Minibinder variants against Na(+)-translocating NADH-quinone reductase subunit F

The binder covers one strand and several neighboring loops on the surface of its target, the bacterial Na(+)-translocating NADH-quinone reductase subunit F. Every structure and binding outcome described here comes from computation, and none from experiment.

Target sequence: MQILTAQELHNLAMNIVGEKLTKMGYEFQAINSQLKRHPQFVLFKKGEPTIFVLVKATNNLQNPNEYDTIWMETFLNHAKKQNAKVWYAGVGIANAESVENPVFKDQPYYVAFDDFLKLL

Starting binder, 63 residues: MIRRYNLLLDAPESQLNKFEKLPKKYHLERAKRRDKISESAKKRFYYEKIEENKFYLVLEVED

Here is the predicted structure of the unmutated complex.
């Protein structure tokens, strides 16, 4: 059994969020899929301001949009200087037997995605 | 009024009944974070198949 790495979980979250953004009619000016690179998406849509999208994989199925408020305040200040909006997308991914188990490649898991939290 | 909430499960169909108790609790807690749901509201859980090995665990709430 192979455990999904942090980067693989992040990639799964990125794919889920990216699919949603495409269906909403957004184009991607930038995509940063590596962990610790932010924002994960920079969105373009004619007639709308630039949107920075933050994506984070978490095992918190009950509240996937919970985020680090100290770090976030720093990011929001940066985005304000760029005249960009900020959306947060927490993606809960957890082993279907127990949230305390690793997520395995070939075993069941749940995904919780509660739409974007619009911070700015 | 009936509201629906979805939780994605990636699993074979033969395993759906193994995963009922814990996800139902989490699913209801998620729904309550998004909407006001009275304790007296009728609550129903069931699976909807999306594609091979992918299901929604559906929570319906009727007020």

The target strand runs from Y109 to A112, and the binder's first strand pairs with it. A binder loop lies against target A96, E97 and P108, while the binder's helix faces target L61, Q62, N63 and D114. All substitutions are in the binder. Each variant is made from, and compared with, the current lead, meaning the best design so far.

1. How does D to V at position 10, in the first strand, affect the starting design? Result: The variant is predicted to bind more tightly and becomes the current lead. Both residues rest against target Y109 and share a backbone hydrogen bond with it. Valine gives up the extra hydrogen bond that aspartate makes, but it favors strand geometry and offers the aromatic ring a nonpolar surface, which probably outweighs the loss.

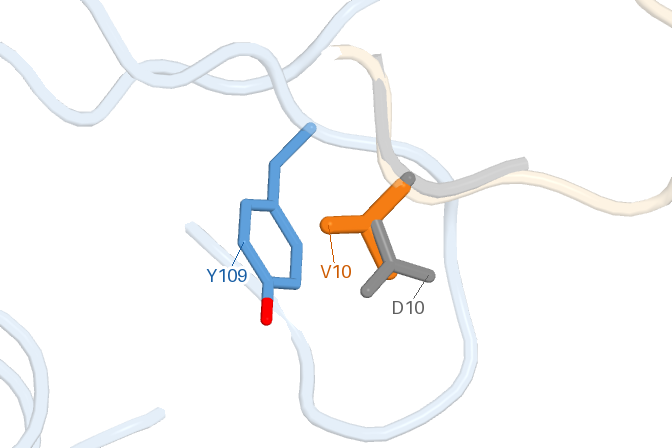
D to V at position 10 is shown beside target Y109, with the old side chain gray, the new one orange and the target's residues blue. In every panel, a dashed line is a polar contact in that particular model; only those that persist from model to model count as bonds in the text.

2. What follows from V to L at position 10 together with P to F at position 23, in the loop? Result: The pair is predicted to diminish binding and is set aside. L10 keeps the contacts with target Y109, but F23 only grazes target Y110, where proline sits snugly. Binder F19 also loses its packing against Y110, and binder R30 leaves target A112 while gaining a hydrogen bond to the backbone of target L61. Looser packing around Y110 may be the cost, though neither substitution is tested alone.

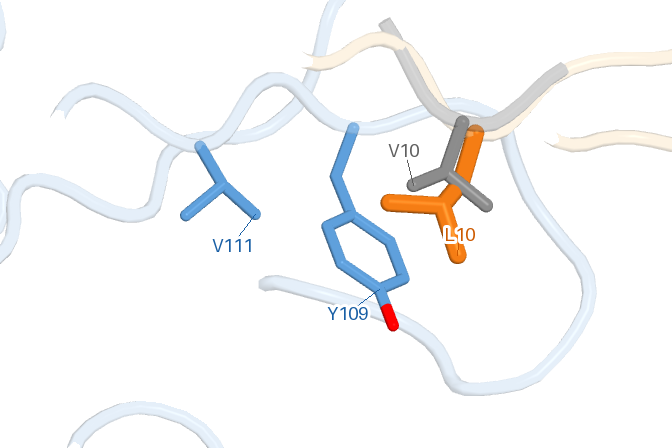
V to L at position 10 is shown with target Y109 and V111.

3. What does P to M at position 23 do on its own? Result: Predicted binding is about the same, so the current lead keeps its proline. Methionine maintains the contact with target Y110 and also reaches target L61, whose backbone gains a hydrogen bond from binder R30. These added contacts bring no clear benefit.

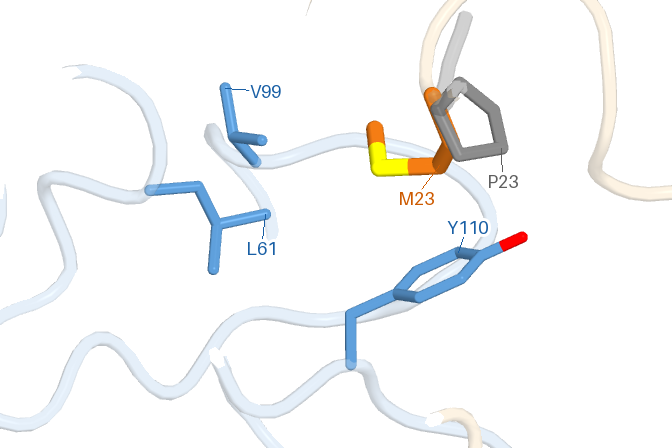
P to M at position 23 is shown with target L61, V99 and Y110.

4. How does the design fare with K to A at position 18, in the loop, and Y to F at position 26, in the helix? Result: It is predicted to bind more weakly, and neither change is kept. Alanine cannot form the salt bridge that K18 makes with target E97. Without the tyrosine hydroxyl, residue 26 still touches target Q62 but no longer L61 or V99. Either loss could be responsible, and small gains elsewhere do not compensate.

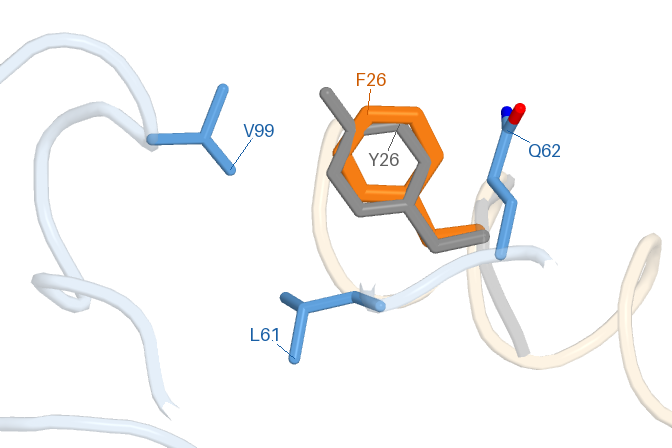
Y to F at position 26 is shown with target L61, Q62 and V99.

5. What is the effect of F to D at position 19, in the loop, combined with Y to A at position 26? Result: The combination is predicted to boost binding and becomes the current lead. F19 lies against target A96, E97, P108 and Y110, whereas D19 makes no lasting contact, and A26 retains only target Q62. Elsewhere, binder Q15 now meets target P108, binder E29 meets target Q62, and binder Y47 hydrogen bonds to target Y110. Removing two bulky rings may let the binder settle differently, since the local losses alone would not explain a gain.

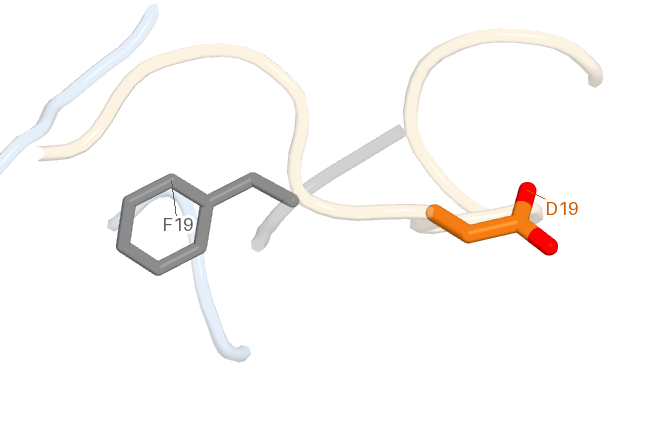
F to D at position 19 is shown with the old binder laid onto the new pose and no target residue near enough to draw.

6. How does L to I at position 9, in the first strand, compare? Result: The variant is less likely to bind, by the model, so L9 stays. Isoleucine still contacts target Y110, but that tyrosine loses its hydrogen bond with binder Y47 and its packing with binder L57. Binder E29 also parts from target Q62. Moving the side chain's branch closer to the backbone seems to disturb the fit around Y110.

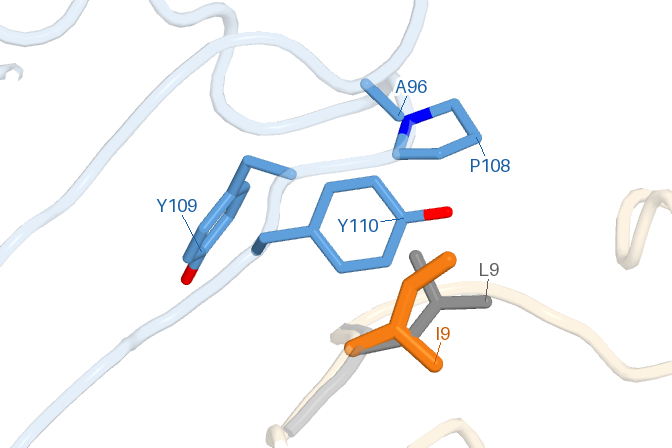
L to I at position 9 is shown with target A96, P108, Y109 and Y110.

7. What happens with R to V at position 30, in the helix? Result: The variant is predicted to bind far more weakly and is dropped. Arginine stretches along target Q62, A112 and D114 and forms a salt bridge with D114. Valine, short and uncharged, only brushes target L61, Q62 and D114. This single substitution suggests that the position needs reach, positive charge or both.

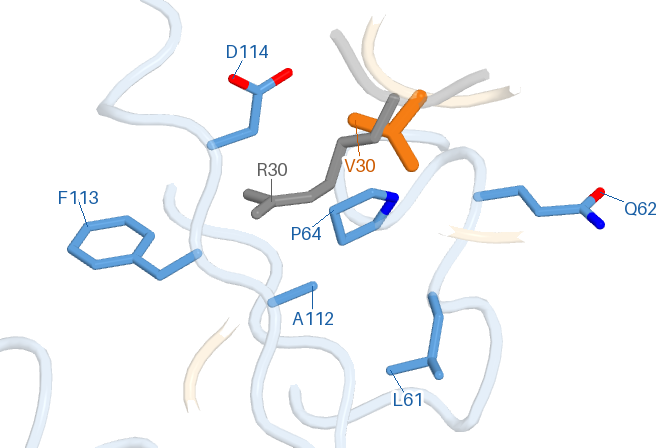
R to V at position 30 is shown with nearby target residues, including L61, Q62, A112 and D114.

8. What about A to M at position 11, just after the first strand, with R to K at position 30? Result: By the model, this variant is far less likely to bind, and the current lead stands. In the lead, A11 touches target P108 and R30 pairs with target D114. The variant cannot be placed reliably on the target, so its contacts offer no explanation. Keeping a positive charge at position 30 is not enough here, though the larger residue at position 11 could equally be at fault.

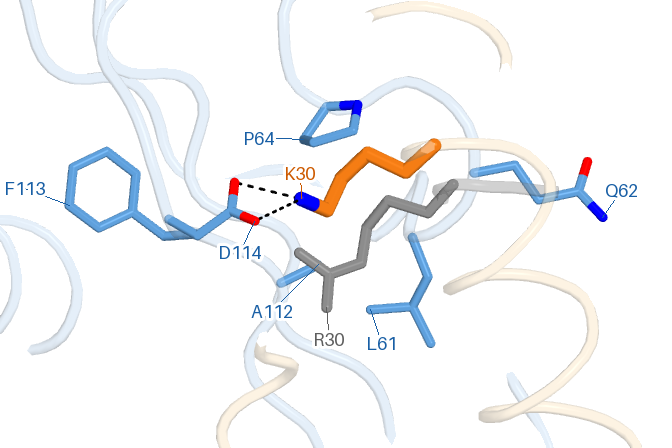
R to K at position 30 is shown with nearby target residues, including Q62, A112 and D114.

9. How does N to P at position 17, in the loop, change the prediction? Result: The substitution is predicted to boost binding and is carried forward. Asparagine has no consistent contact with the target, while proline lightly touches target A96 and Y110, and binder A26 gains contact with target L61. Because proline restricts the backbone, it may help mainly by holding the loop in a suitable shape.

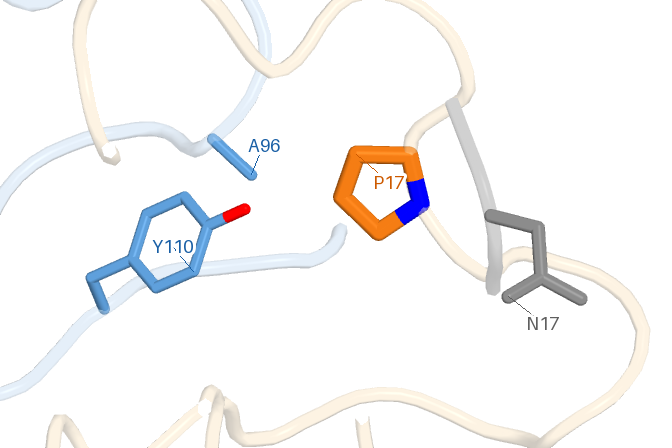
N to P at position 17 is shown near target A96 and Y110, with the old binder laid onto the new pose.

10. What comes of D to F at position 19 alongside P to V at position 23? Result: Predicted binding is essentially unchanged, and the current lead is retained. F19 again covers target A96, E97 and P108 and makes a backbone hydrogen bond to Y110, while V23 takes over proline's contact with Y110. Binder K18 gains a salt bridge with E97. In the helix, however, A26 loses target L61 and Q62, and R30 loses target A112. Gains at the loop may be offset by these losses.

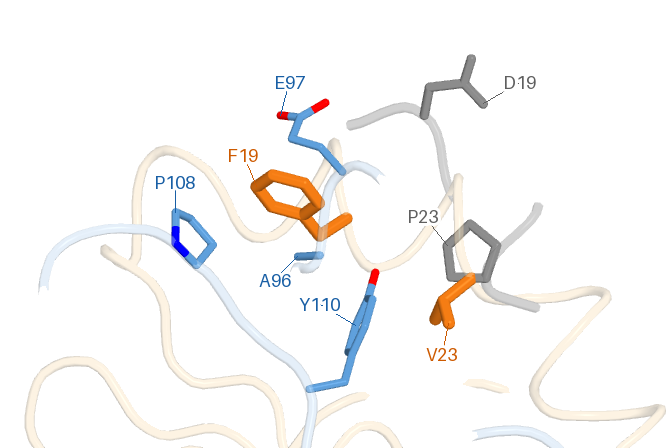
D to F at position 19 and P to V at position 23 are shown with target A96, E97, P108 and Y110, the old binder laid onto the new pose.

11. How does the binder respond to P to F at position 17 plus R to Y at position 30? Result: It is predicted to bind much more weakly, so both are discarded. F17 loses proline's light contacts. Y30 lies against the same target residues as arginine (Q62, P64, A112 and D114), but a hydrogen bond to the D114 backbone replaces the salt bridge. Together with variant 7, this suggests that bulk cannot replace the charge, although losing the proline may also contribute.

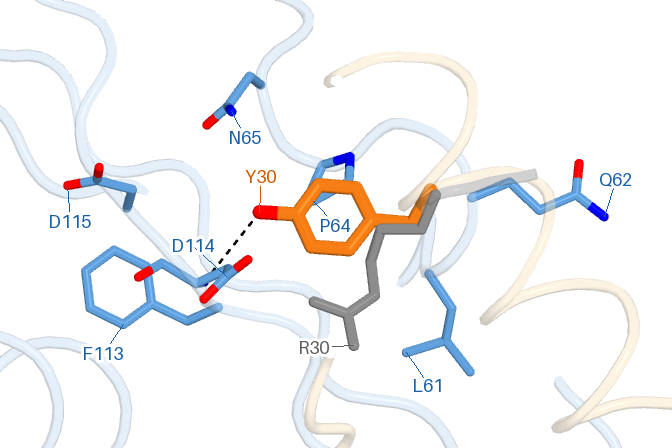
R to Y at position 30 is shown with nearby target residues, including Q62, P64 and D114.

12. What do L to P at position 9 and V to I at position 10 do together? Result: They are predicted to diminish binding sharply and are not kept. P9 still touches target Y110, and I10 keeps both the packing and the backbone hydrogen bond with target Y109, so the contacts do not explain the drop. Proline lacks a backbone NH and fits strands poorly, making strain in the first strand a plausible cause.

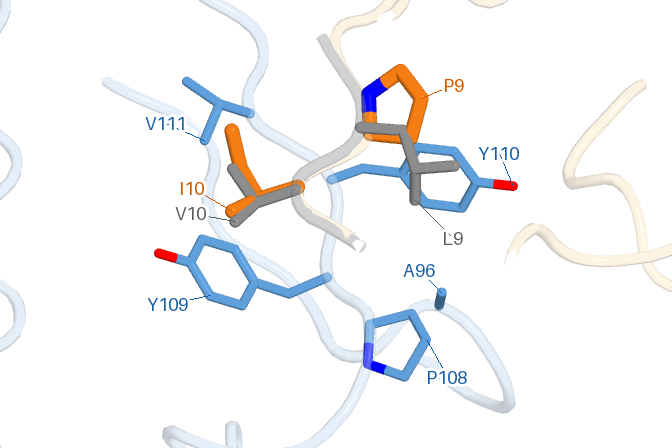
L to P at position 9 and V to I at position 10 are shown with target A96 and P108 through V111.

13. What is the outcome of Q to L at position 15, in the loop, with L to V at position 57, in the third strand? Result: The model makes this variant much less likely to bind, and it goes no further. In the current lead, Q15 rests on target P108 and L57 just reaches target Y110. No dependable arrangement of the new complex emerges, so the effect cannot be traced to either site.

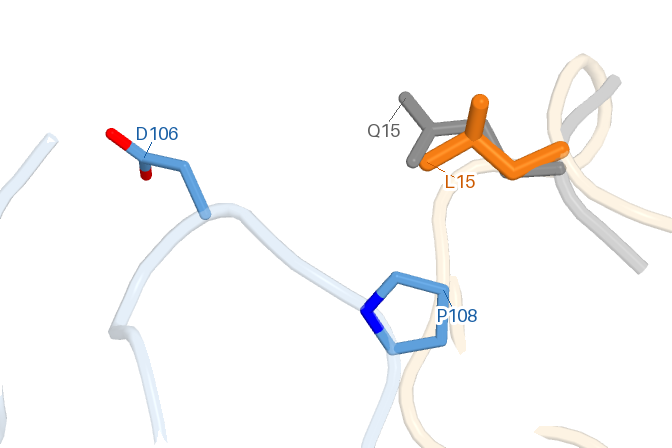
Q to L at position 15 is shown with target D106 and P108.

14. How does Q to D at position 15 fare when paired with P to N at position 17? Result: The variant is predicted to bind more weakly, leaving the current lead in place. D15 still contacts target P108, but N17 loses touch with the target, and binder A26 separates from target L61 and Q62. Undoing the proline of variant 9 probably contributes, and a negative charge near target D106 may add to the cost.

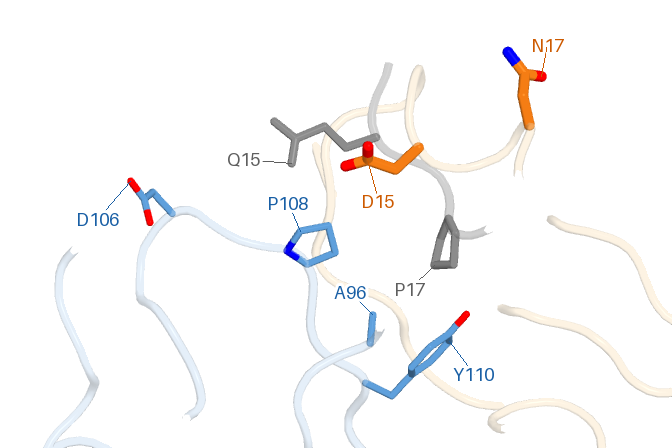
Q to D at position 15 and P to N at position 17 are shown with target A96, D106, P108 and Y110.

15. What follows from Q to K at position 15 and E to K at position 29, in the helix? Result: This variant is predicted to bind more tightly and becomes the current lead. K15 keeps the contact with target P108 and adds a hydrogen bond to the backbone of target D106. K29 lies against target Q62 as glutamate does, while binder R33 gains a salt bridge with target D114. Added positive charge plausibly suits these acidic loops, though the two lysines cannot be credited separately.

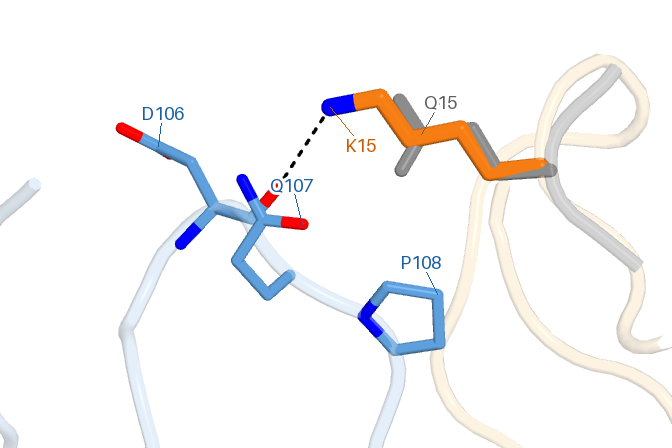
Q to K at position 15 is shown with target D106, Q107 and P108.

16. What happens with L to N at position 8, in the first strand, and L to Y at position 57? Result: The pair is predicted to diminish binding greatly and is rejected. In the current lead, L8 packs against target V111 and shares a backbone hydrogen bond with it, and L57 contacts target Y110. The variant has no trustworthy placement on the target. Asparagine might weaken the strand pairing and tyrosine might crowd Y110, but both ideas are conjecture.

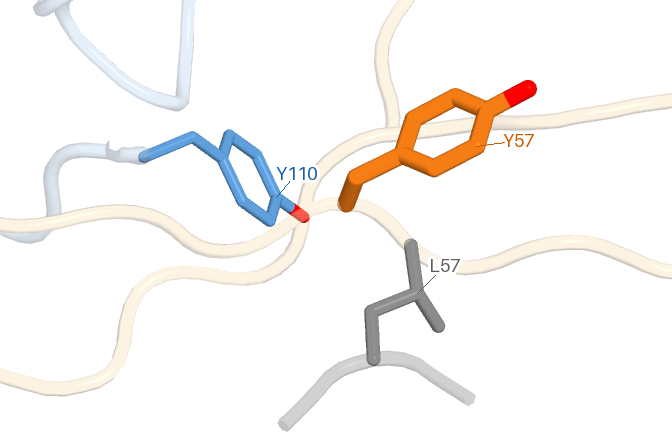
L to Y at position 57 is shown beside target Y110, with the variant laid onto the earlier design's pose.

17. How do K to V at position 15 and K to H at position 29 affect the design? Result: It is less likely to bind, by the model, so both lysines stay. V15 loses the hydrogen bond to target D106 and only skims P108, while H29 adds a hydrogen bond to target Q62. Binder P12 now meets target D106, Q107 and P108 as binder A11 leaves P108. The loss of lysine's reach or charge may outweigh these new contacts.

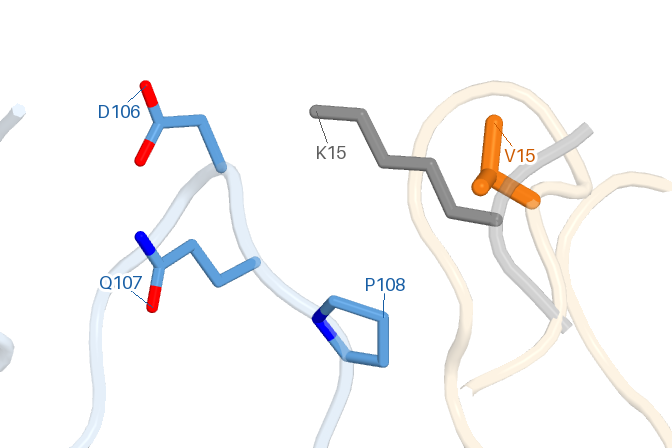
K to V at position 15 is shown with target D106, Q107 and P108.

The best design overall is variant 15, which has a confidently modelled interface and is predicted to bind far more tightly than the start. It carries D to V at position 10, Q to K at position 15, N to P at position 17, F to D at position 19, Y to A at position 26 and E to K at position 29.

Final sequence: MIRRYNLLLVAPESKLPKDEKLPKKAHLKRAKRRDKISESAKKRFYYEKIEENKFYLVLEVED

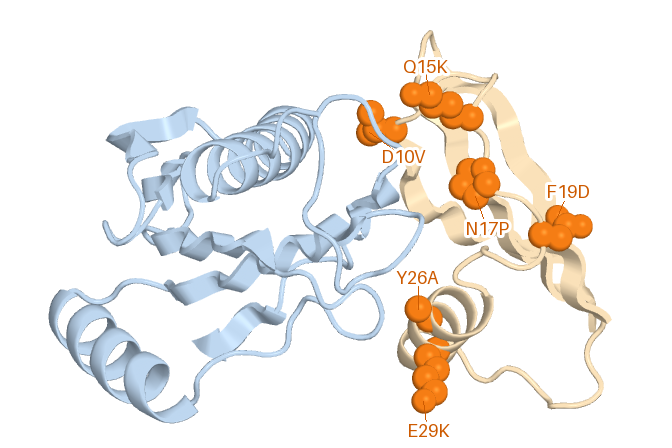
The whole final complex is shown with the target pale blue, the binder pale orange and the side chains that differ from the start as orange spheres.

The predictions favor a binder that pairs a nonpolar strand with target Y109 to A112. Binder L8 and V10 supply the backbone hydrogen bonds, while binder L7, L9, P23 and L57 pack around target Y110 and binder Y47 hydrogen bonds to it. Valine is preferred to aspartate at position 10, and leucine to isoleucine at position 9.

In the helix, the predictions favor arginine at position 30, long enough to lie along target Q62 and A112 and charged to pair with D114, with binder R33 adding another salt bridge. In the loop, they favor proline at position 17. Lysines at positions 15 and 29 are favored as a pair, as are the smaller D19 and A26.

The clearest thing to avoid is a short, uncharged residue at position 30, and every variant that replaces this arginine is predicted to bind far more weakly. Paired substitutions also argue, less directly, against proline at position 9, asparagine at position 8, replacing L57, and nonpolar or acidic residues at position 15. Extra contacts alone, as with methionine at position 23, do not ensure tighter predicted binding.